# Designing a minibinder against a mite thiol reductase-like protein

A phenylalanine lying between two closely spaced cysteines is the most distinctive residue of this site on the gamma-interferon-inducible lysosomal thiol reductase-like protein from Parasitengona.

Target sequence, possibly a single domain: MFISEEKVNISLYYETYCPFCRKFVTEQLYPTYVAVGEIMNIELVPYGNAQHREFKNGTIQFECQHGPSECVANMIHACVINLVKDMKLIMPFINCMESQEDPASSAKLCCEKVGIDYDRINRCQNSEQGQKFLLSEGIKTEKFQPPIPGVPFIVVNSYD

Starting 64-residue minibinder: MKKIILKIEDPGEGILKAYLENGDYVEFDLDSGMKIELYDFDPKNKKKIKKEITFKELIELIAK

Here is the predicted structure of the unmutated complex.
Amino acid sequence: MFISEEKVNISLYYETYCPFCRKFVTEQLYPTYVAVGEIMNIELVPYGNAQHREFKNGTIQFECQHGPSECVANMIHACVINLVKDMKLIMPFINCMESQEDPASSAKLCCEKVGIDYDRINRCQNSEQGQKFLLSEGIKTEKFQPPIPGVPFIVVNSYD
Amino acid sequence: MKKIILKIEDPGEGILKAYLENGDYVEFDLDSGMKIELYDFDPKNKKKIKKEITFKELIELIAK
């Protein structure tokens, strides 16, 4: 006997400065989450069209389609997703940052607005831990089959 | 298998396409604002029937 719970799995592959990604988050995804979040299982994968390079000394360098600020904001998102783990905090946070004029500079404001410890997130995104979190999002993006043609890329109701 | 994948069909147009298990698809047009354009595909007729739905309505349709 299976316990039936009718939830929809949603994976969003995105990058933080893509206008279409920001529009989808703020105009579609977040309002839908507010309305029917109880039937949604959301996975957020910030990386998009970024590239990474690993050096012999263990450092990881990222190159982001919309410049260095996108790499910063992507890493902040990766830190929040991986450290906070509570979608009731994560979803309003990413919506807040994607709604601001400049996402990367809004992290403190958006953390405070939703009740996330900004100092914890800021330490993460300035650390090797932040690099590893963003790398894991990049690996997830690059391993998706068939290859992701561009972002936003939304996967809905993929059965496991 | 009930797998729906929304993807950009043409990056210059901002259209996303979700494929349903039966071969039908829905389209999501980001450039036209906050509306999603649903298309019924009829292989005999080759006609697309265009409907506007919200992302919320799409999620509810899939959840059943």

That phenylalanine is target F20. All structures and outcomes here were computed, with no measured affinity behind them. Each trial was made from, and compared with, the best design so far, called the reference. The first reference was the starting design, which had no reliably modelled position on the target.

## Trial 1: K7->P

K7->P left predicted binding about the same. Proline removed a positive charge and a backbone NH from the binder's first strand, but neither version docked convincingly. The mutation was not kept.

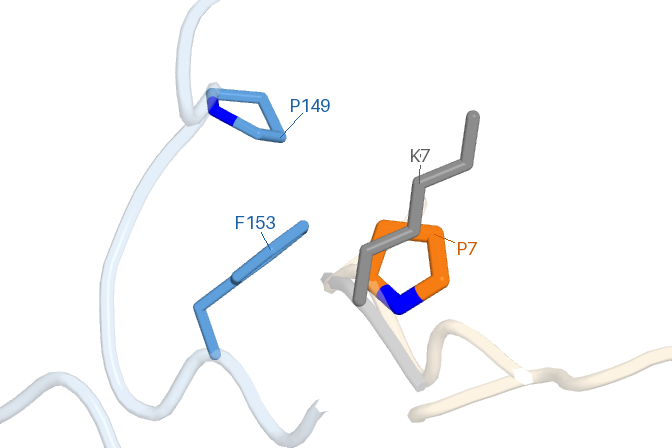
Binder K7->P near target P149 and F153, with the old side chain gray, the new one orange and target residues blue. Each close-up shows one of several predicted models, with close polar atoms joined by dashes; the text follows the consensus of the predictions, so the two can differ.

## Trial 2: M34->R + F55->V + I59->V

M34->R + F55->V + I59->V underperformed in silico. It put a charge in a binder loop and shrank two hydrophobic side chains on the binder's helix. Without a dependable pose before or after, no contact could explain the decline.

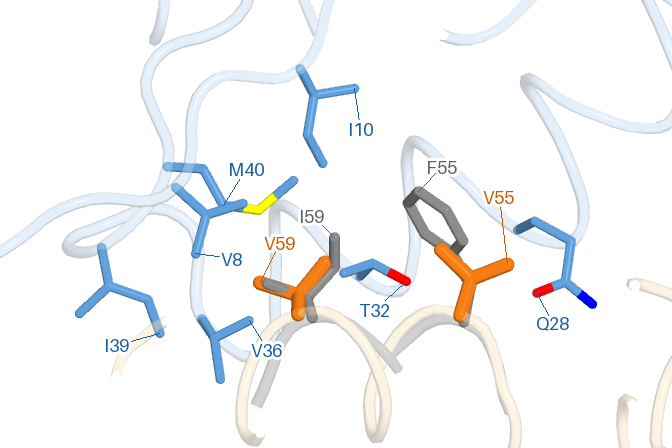
Binder I59->V and F55->V, with target V8, I10, Q28, T32, V36, I39 and M40.

## Trial 3: I5->S + F55->V + K64->R

Predicted binding was weaker with I5->S + F55->V + K64->R. The binder lost hydrophobic bulk from its first strand and helix, kept its terminal charge and remained unplaced. F55->V was shared with the previous trial, but neither trial isolated it.

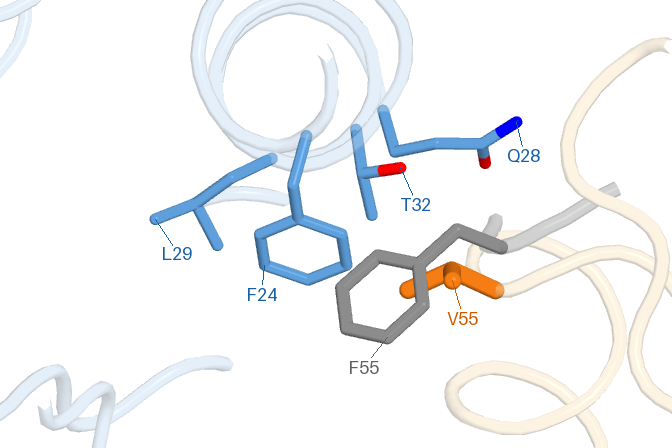
Binder F55->V, with target F24, Q28, L29 and T32.

## Trial 4: L6->Y + F55->W + A63->V

L6->Y + F55->W + A63->V was predicted to be damaging. These mutations enlarged side chains on the binder's first strand and helix, yet no credible complex emerged to show which mattered.

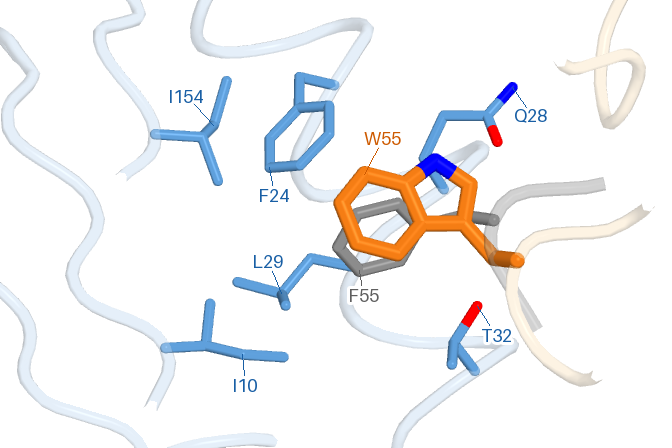
Binder F55->W, with target I10, F24, Q28, L29, T32 and I154.

## Trial 5: D31->S + M34->T + K64->Q

D31->S + M34->T + K64->Q was predicted to be tolerated, with no real gain. Neutral polar residues at these binder loop positions left the docking unresolved, and the starting design remained the reference.

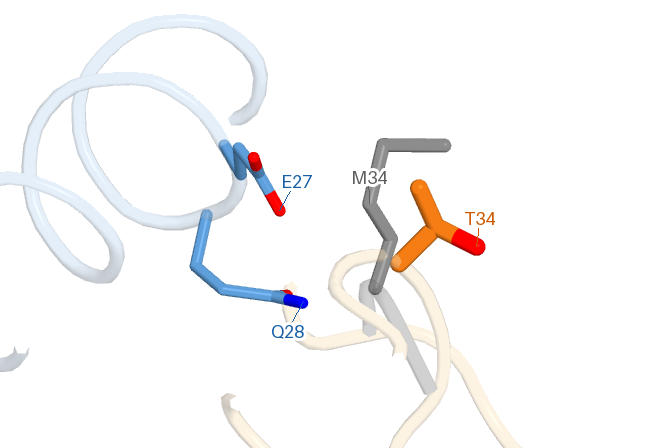
Binder M34->T, with target E27 and Q28.

## Trial 6: K3->E + G14->F + I62->M

K3->E + G14->F + I62->M outperformed the start in silico, and the binder now took up a well-defined pose. Binder E3, on the first strand, lay against target V155 and N157. Binder F14, in a loop, met target F20. From the helix, binder M62 touched target V8, V156 and N157 and made a backbone hydrogen bond with target S158.

Phenylalanine offered a ring to an aromatic partner where glycine had no side chain, and flexible methionine may have reached further than isoleucine. The credit could not be divided, and all three mutations entered the new reference.

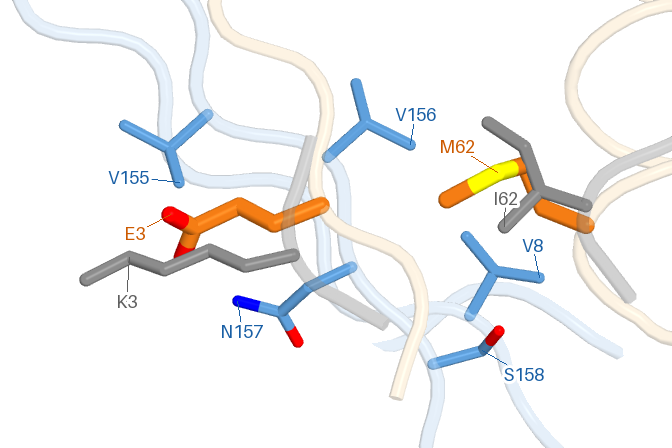
Binder I62->M and K3->E, with target V8, V155, V156, N157 and S158.

## Trial 7: L6->F

L6->F made little difference to predicted binding. Like leucine, the phenylalanine on the binder's first strand rested on target I154 and paired with it backbone to backbone, suggesting room for a larger hydrophobic group. Binder M1 left target Y159 and gained a backbone hydrogen bond with target S158. The reference kept L6.

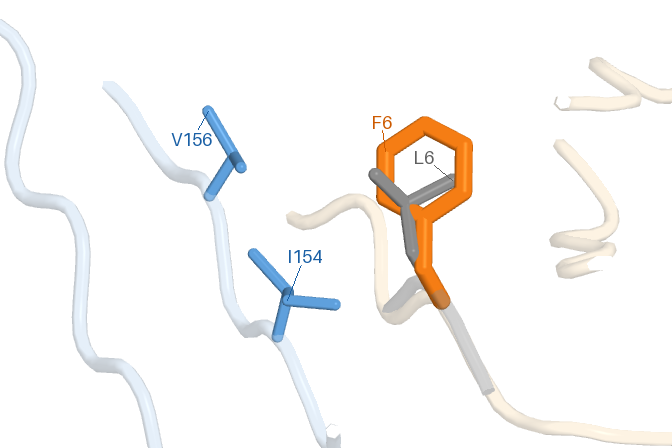
Binder L6->F, with target I154 and V156.

## Trial 8: P11->N + F55->R + K56->F

Predicted binding was far weaker with P11->N + F55->R + K56->F, and the pose became unreliable. In the reference, binder loop residue P11 only grazed target F20. On the binder's helix, F55 sat against target F24, Q28 and T32, and K56 against target A35 and V36. Replacing a well-packed ring with charged arginine was a plausible cause, though the other mutations could have contributed.

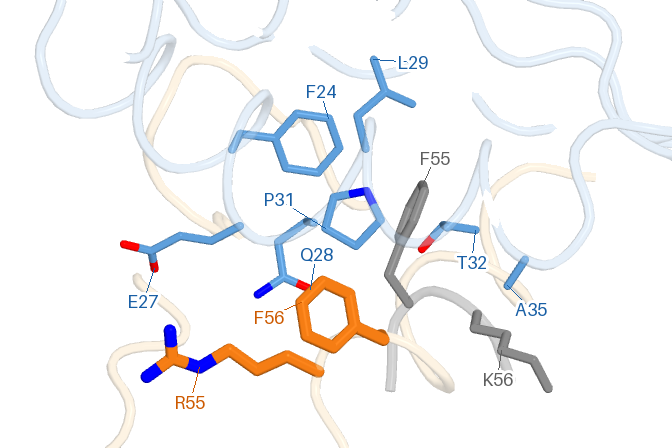
Binder F55->R and K56->F, with the variant laid onto the earlier design's pose beside target F24, E27, Q28, L29, P31, T32 and A35.

## Trial 9: I5->E + G12->S + M62->I

I5->E + G12->S + M62->I underperformed in silico and also lost the defined pose. Binder I5 had covered target F153 and V155, a greasy surface ill suited to glutamate. Restoring isoleucine at binder position 62 removed the methionine that had reached target V8, V156 and N157, while binder G12 had no stable contact to lose. Either of the two interface mutations might have been responsible.

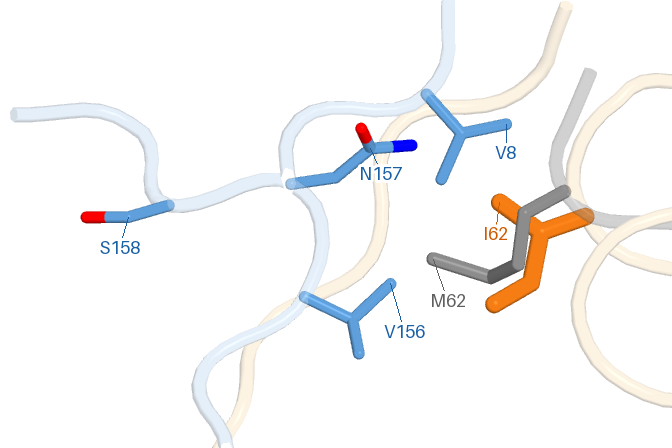
Binder M62->I, with target V8, V156, N157 and S158.

## Trial 10: D31->N

D31->N was predicted to be advantageous and was carried forward. The aspartate in this binder loop had formed a salt bridge with target K23, whereas asparagine made no lasting contact. Binder M1 picked up target N157, and binder E60 lost target V36. These shifts did not clearly explain the gain, but the salt bridge was evidently dispensable in the model.

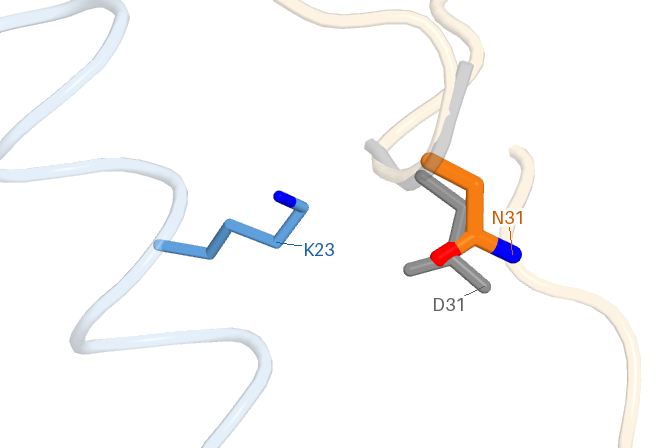
Binder D31->N, with target K23.

## Trial 11: L6->I

L6->I alone was predicted to be severely damaging. Binder L6 had combined side-chain packing and backbone pairing with target I154, but the isoleucine variant could not be placed with confidence. Since the larger phenylalanine had been tolerated, shape was a likelier problem than size. Isoleucine branches right next to the backbone, which may have crowded the paired strands.

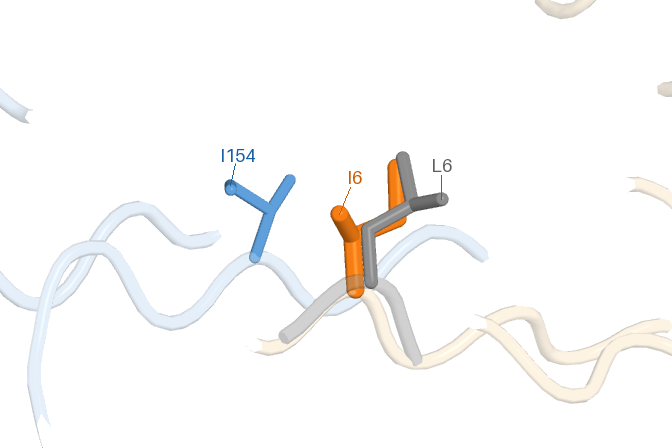
Binder L6->I, with target I154.

## Trial 12: A63->S

Predicted binding weakened with A63->S. Near the end of the binder's helix, alanine had brushed target V8 and I39. Serine gave up those contacts and gained a backbone-to-backbone hydrogen bond with target E6. A hydroxyl may have suited this nonpolar corner poorly, and serine also favors helices less than alanine does.

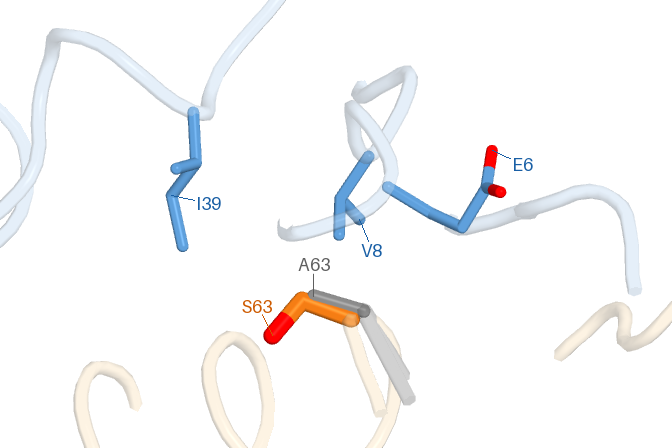
Binder A63->S, with target E6, V8 and I39.

## Trial 13: M1->F + K2->L + K7->H

M1->F + K2->L + K7->H underperformed by a wide margin in silico. Binder M1 had lain on target N157 and Y159, but phenylalanine only skimmed target S158 and D160. Binder position 2 lost its backbone pairing with target S158, leaving leucine in faint contact with target V156 and N157. Binder H7 kept lysine's contact with target F153 and added target P149. The pattern suggested that the start of the binder's strand had peeled away, although no mutation was isolated.

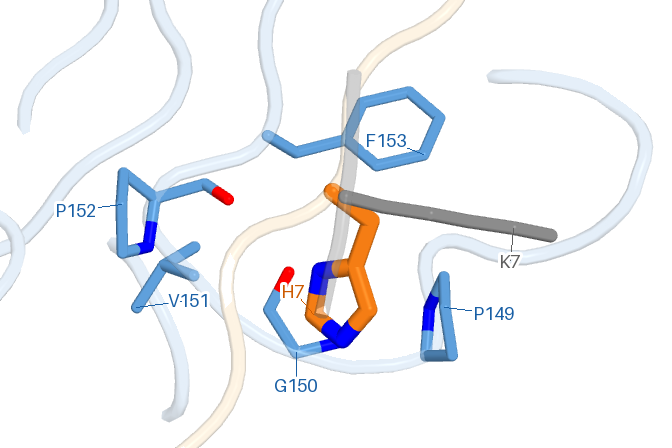
Binder K7->H, with target P149, G150, V151, P152 and F153.

## Trial 14: I5->V + F14->I + N31->D

Predicted binding fell sharply with I5->V + F14->I + N31->D. The shorter binder V5 kept target V155 but no longer reached target F153. Binder I14 touched target P152 instead of F20, and binder D31 did not recover its salt bridge. Elsewhere, binder L6 gained target V156 and binder M1 lost target N157. Uncovering two target aromatics probably hurt, but the set also reversed a favorable mutation.

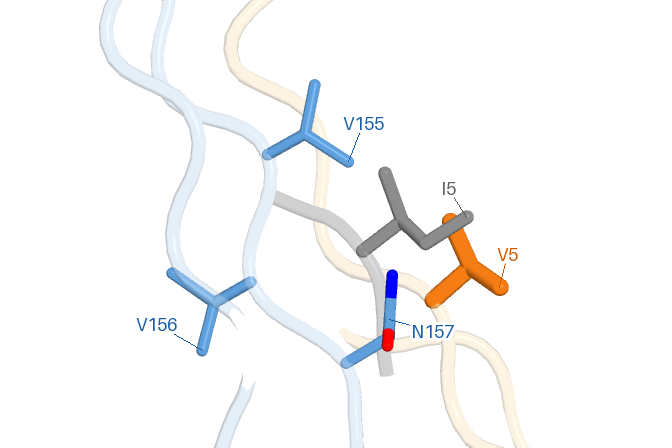
Binder I5->V, with the old binder laid onto the new pose beside target V155, V156 and N157.

## Trial 15: M1->Y

M1->Y underperformed in silico. At the binder's N-terminus, tyrosine made a backbone hydrogen bond with target S158 but lost methionine's packing on target N157 and Y159. Phenylalanine had lost the same contacts, so a flexible chain probably fitted here better than a rigid ring.

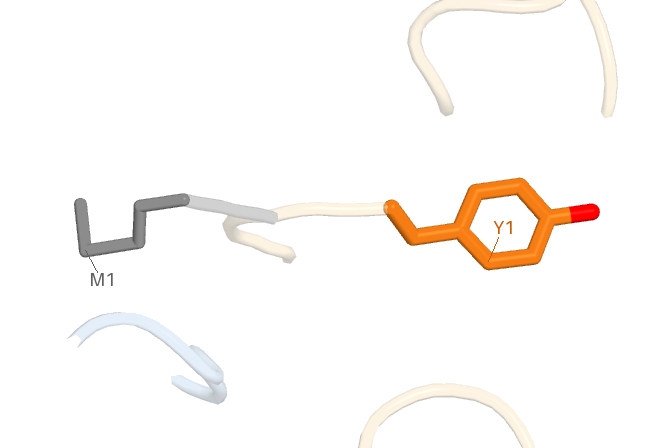
Binder M1->Y, with the old binder laid onto the new pose and no target residue close enough to draw.

## Trial 16: G12->E + F28->M + F41->Y

Predicted binding was stronger with G12->E + F28->M + F41->Y, which became the reference. On the binder's third strand, M28 held on to target F24 but dropped phenylalanine's contact with target Q28. Binder positions 12, in a loop, and 41, on the fourth strand, had no persistent target contact before or after. Binder N31 now touched target F20, hinting at a small repositioning, but the contacts did not identify the source of the gain.

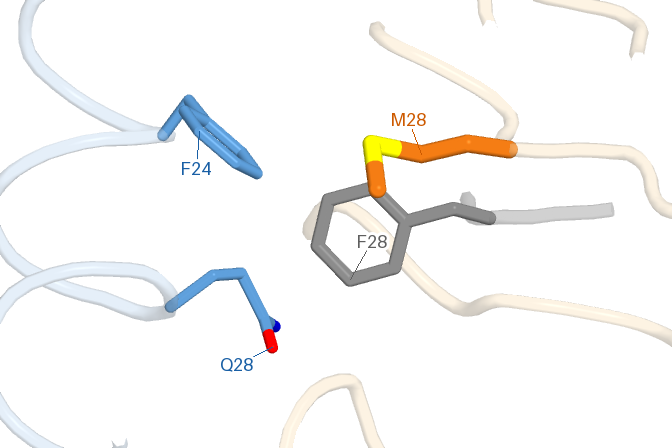
Binder F28->M, with target F24 and Q28.

## Trial 17: L30->Y

L30->Y outperformed the reference in silico and replaced it. Leucine in this binder loop had touched only target F20. Tyrosine spanned target P19, F20 and K23 and added a backbone hydrogen bond with K23. Its broad ring plausibly suited a surface made of a proline, a phenyl ring and lysine's aliphatic stem. Binder L16 also gained target F20 and P152, and binder F55 reached target I10, while binder N31 left target F20.

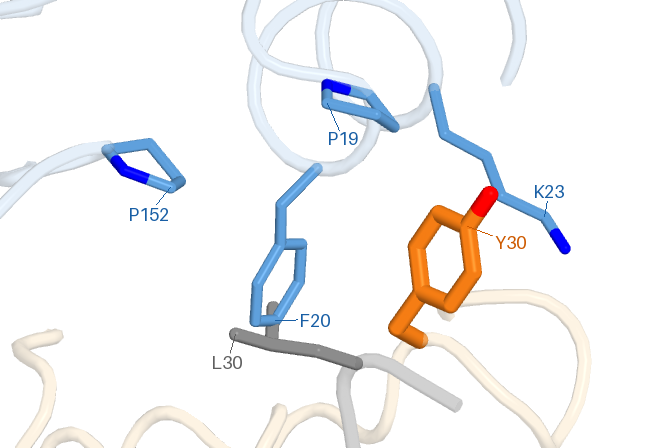
Binder L30->Y, with target P19, F20, K23 and P152.

## Trial 18: M1->W + L6->W + Y30->V

M1->W + L6->W + Y30->V was predicted to be highly damaging. Binder W1 had only a glancing contact with target S158, in place of methionine's packing on target N157 and Y159. Binder W6 preserved the packing and pairing with target I154 and added target V156. Binder V30 kept target F20 and K23 but lost target P19 and the hydrogen bond.

Binder L16 and M34 also left target F20, and binder F55 left target I10, while binder E60 gained target V36. The earlier single mutations pointed toward positions 1 and 30, without clearing W6.

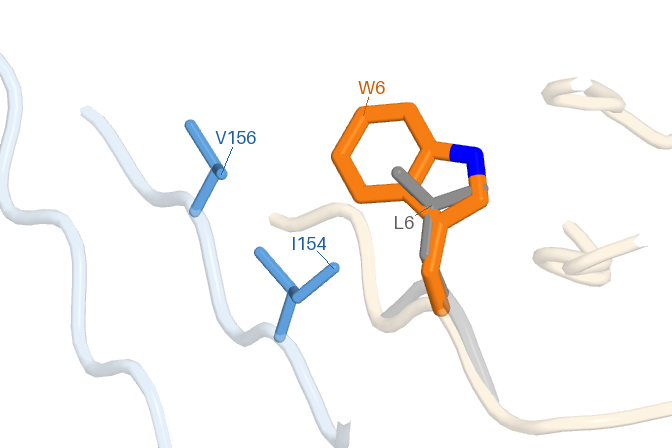
Binder L6->W, with target I154 and V156.

## The final design

The best design came from trial 17, and its predicted binding was far stronger than that of the start, with a confidently modelled interface. It carried K3->E + G12->E + G14->F + F28->M + L30->Y + D31->N + F41->Y + I62->M.

Final sequence: MKEIILKIEDPEEFILKAYLENGDYVEMDYNSGMKIELYDYDPKNKKKIKKEITFKELIELMAK

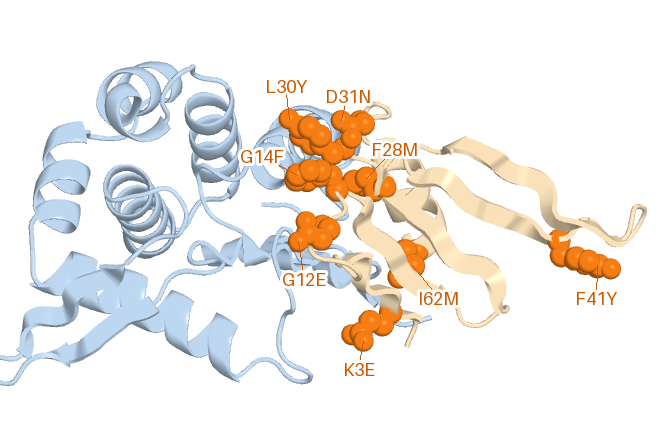
The whole final complex, with the target pale blue, the binder pale orange and side chains that differ from the start as orange spheres.

## What this target wants from a binder

The predictions favored a binder strand running alongside the target's strand, with binder K2, I4 and L6 pairing through their backbones with target S158, V156 and I154. Flexible methionine suited binder position 1, and leucine or phenylalanine suited position 6. Binder I5 covered target F153 and V155, and binder E3 hydrogen-bonded to target N157, though neither position was tested alone.

Around target F20, the models favored aromatic and hydrophobic cover from binder F14, L16, Y30 and M34, with the clearest evidence for tyrosine at position 30. Binder M28 covered target F24, and asparagine was preferred to aspartate at binder position 31.

The binder's helix supplied the remaining hydrophobic surface. Binder F55 sat among target I10, F24, Q28, L29, T32, I154 and V156, while binder I59 and M62 both reached target V8. Binder K56 lay along target T32, A35 and V36.

The predictions argued against an aromatic ring at binder position 1, isoleucine at 6 and serine at 63. Shrinking or charging binder I5 or F55 also looked unfavorable, though only combined mutations tested this. Overall, they favored intact strand pairing and well-fitted nonpolar packing over an extra salt bridge or hydrogen bond.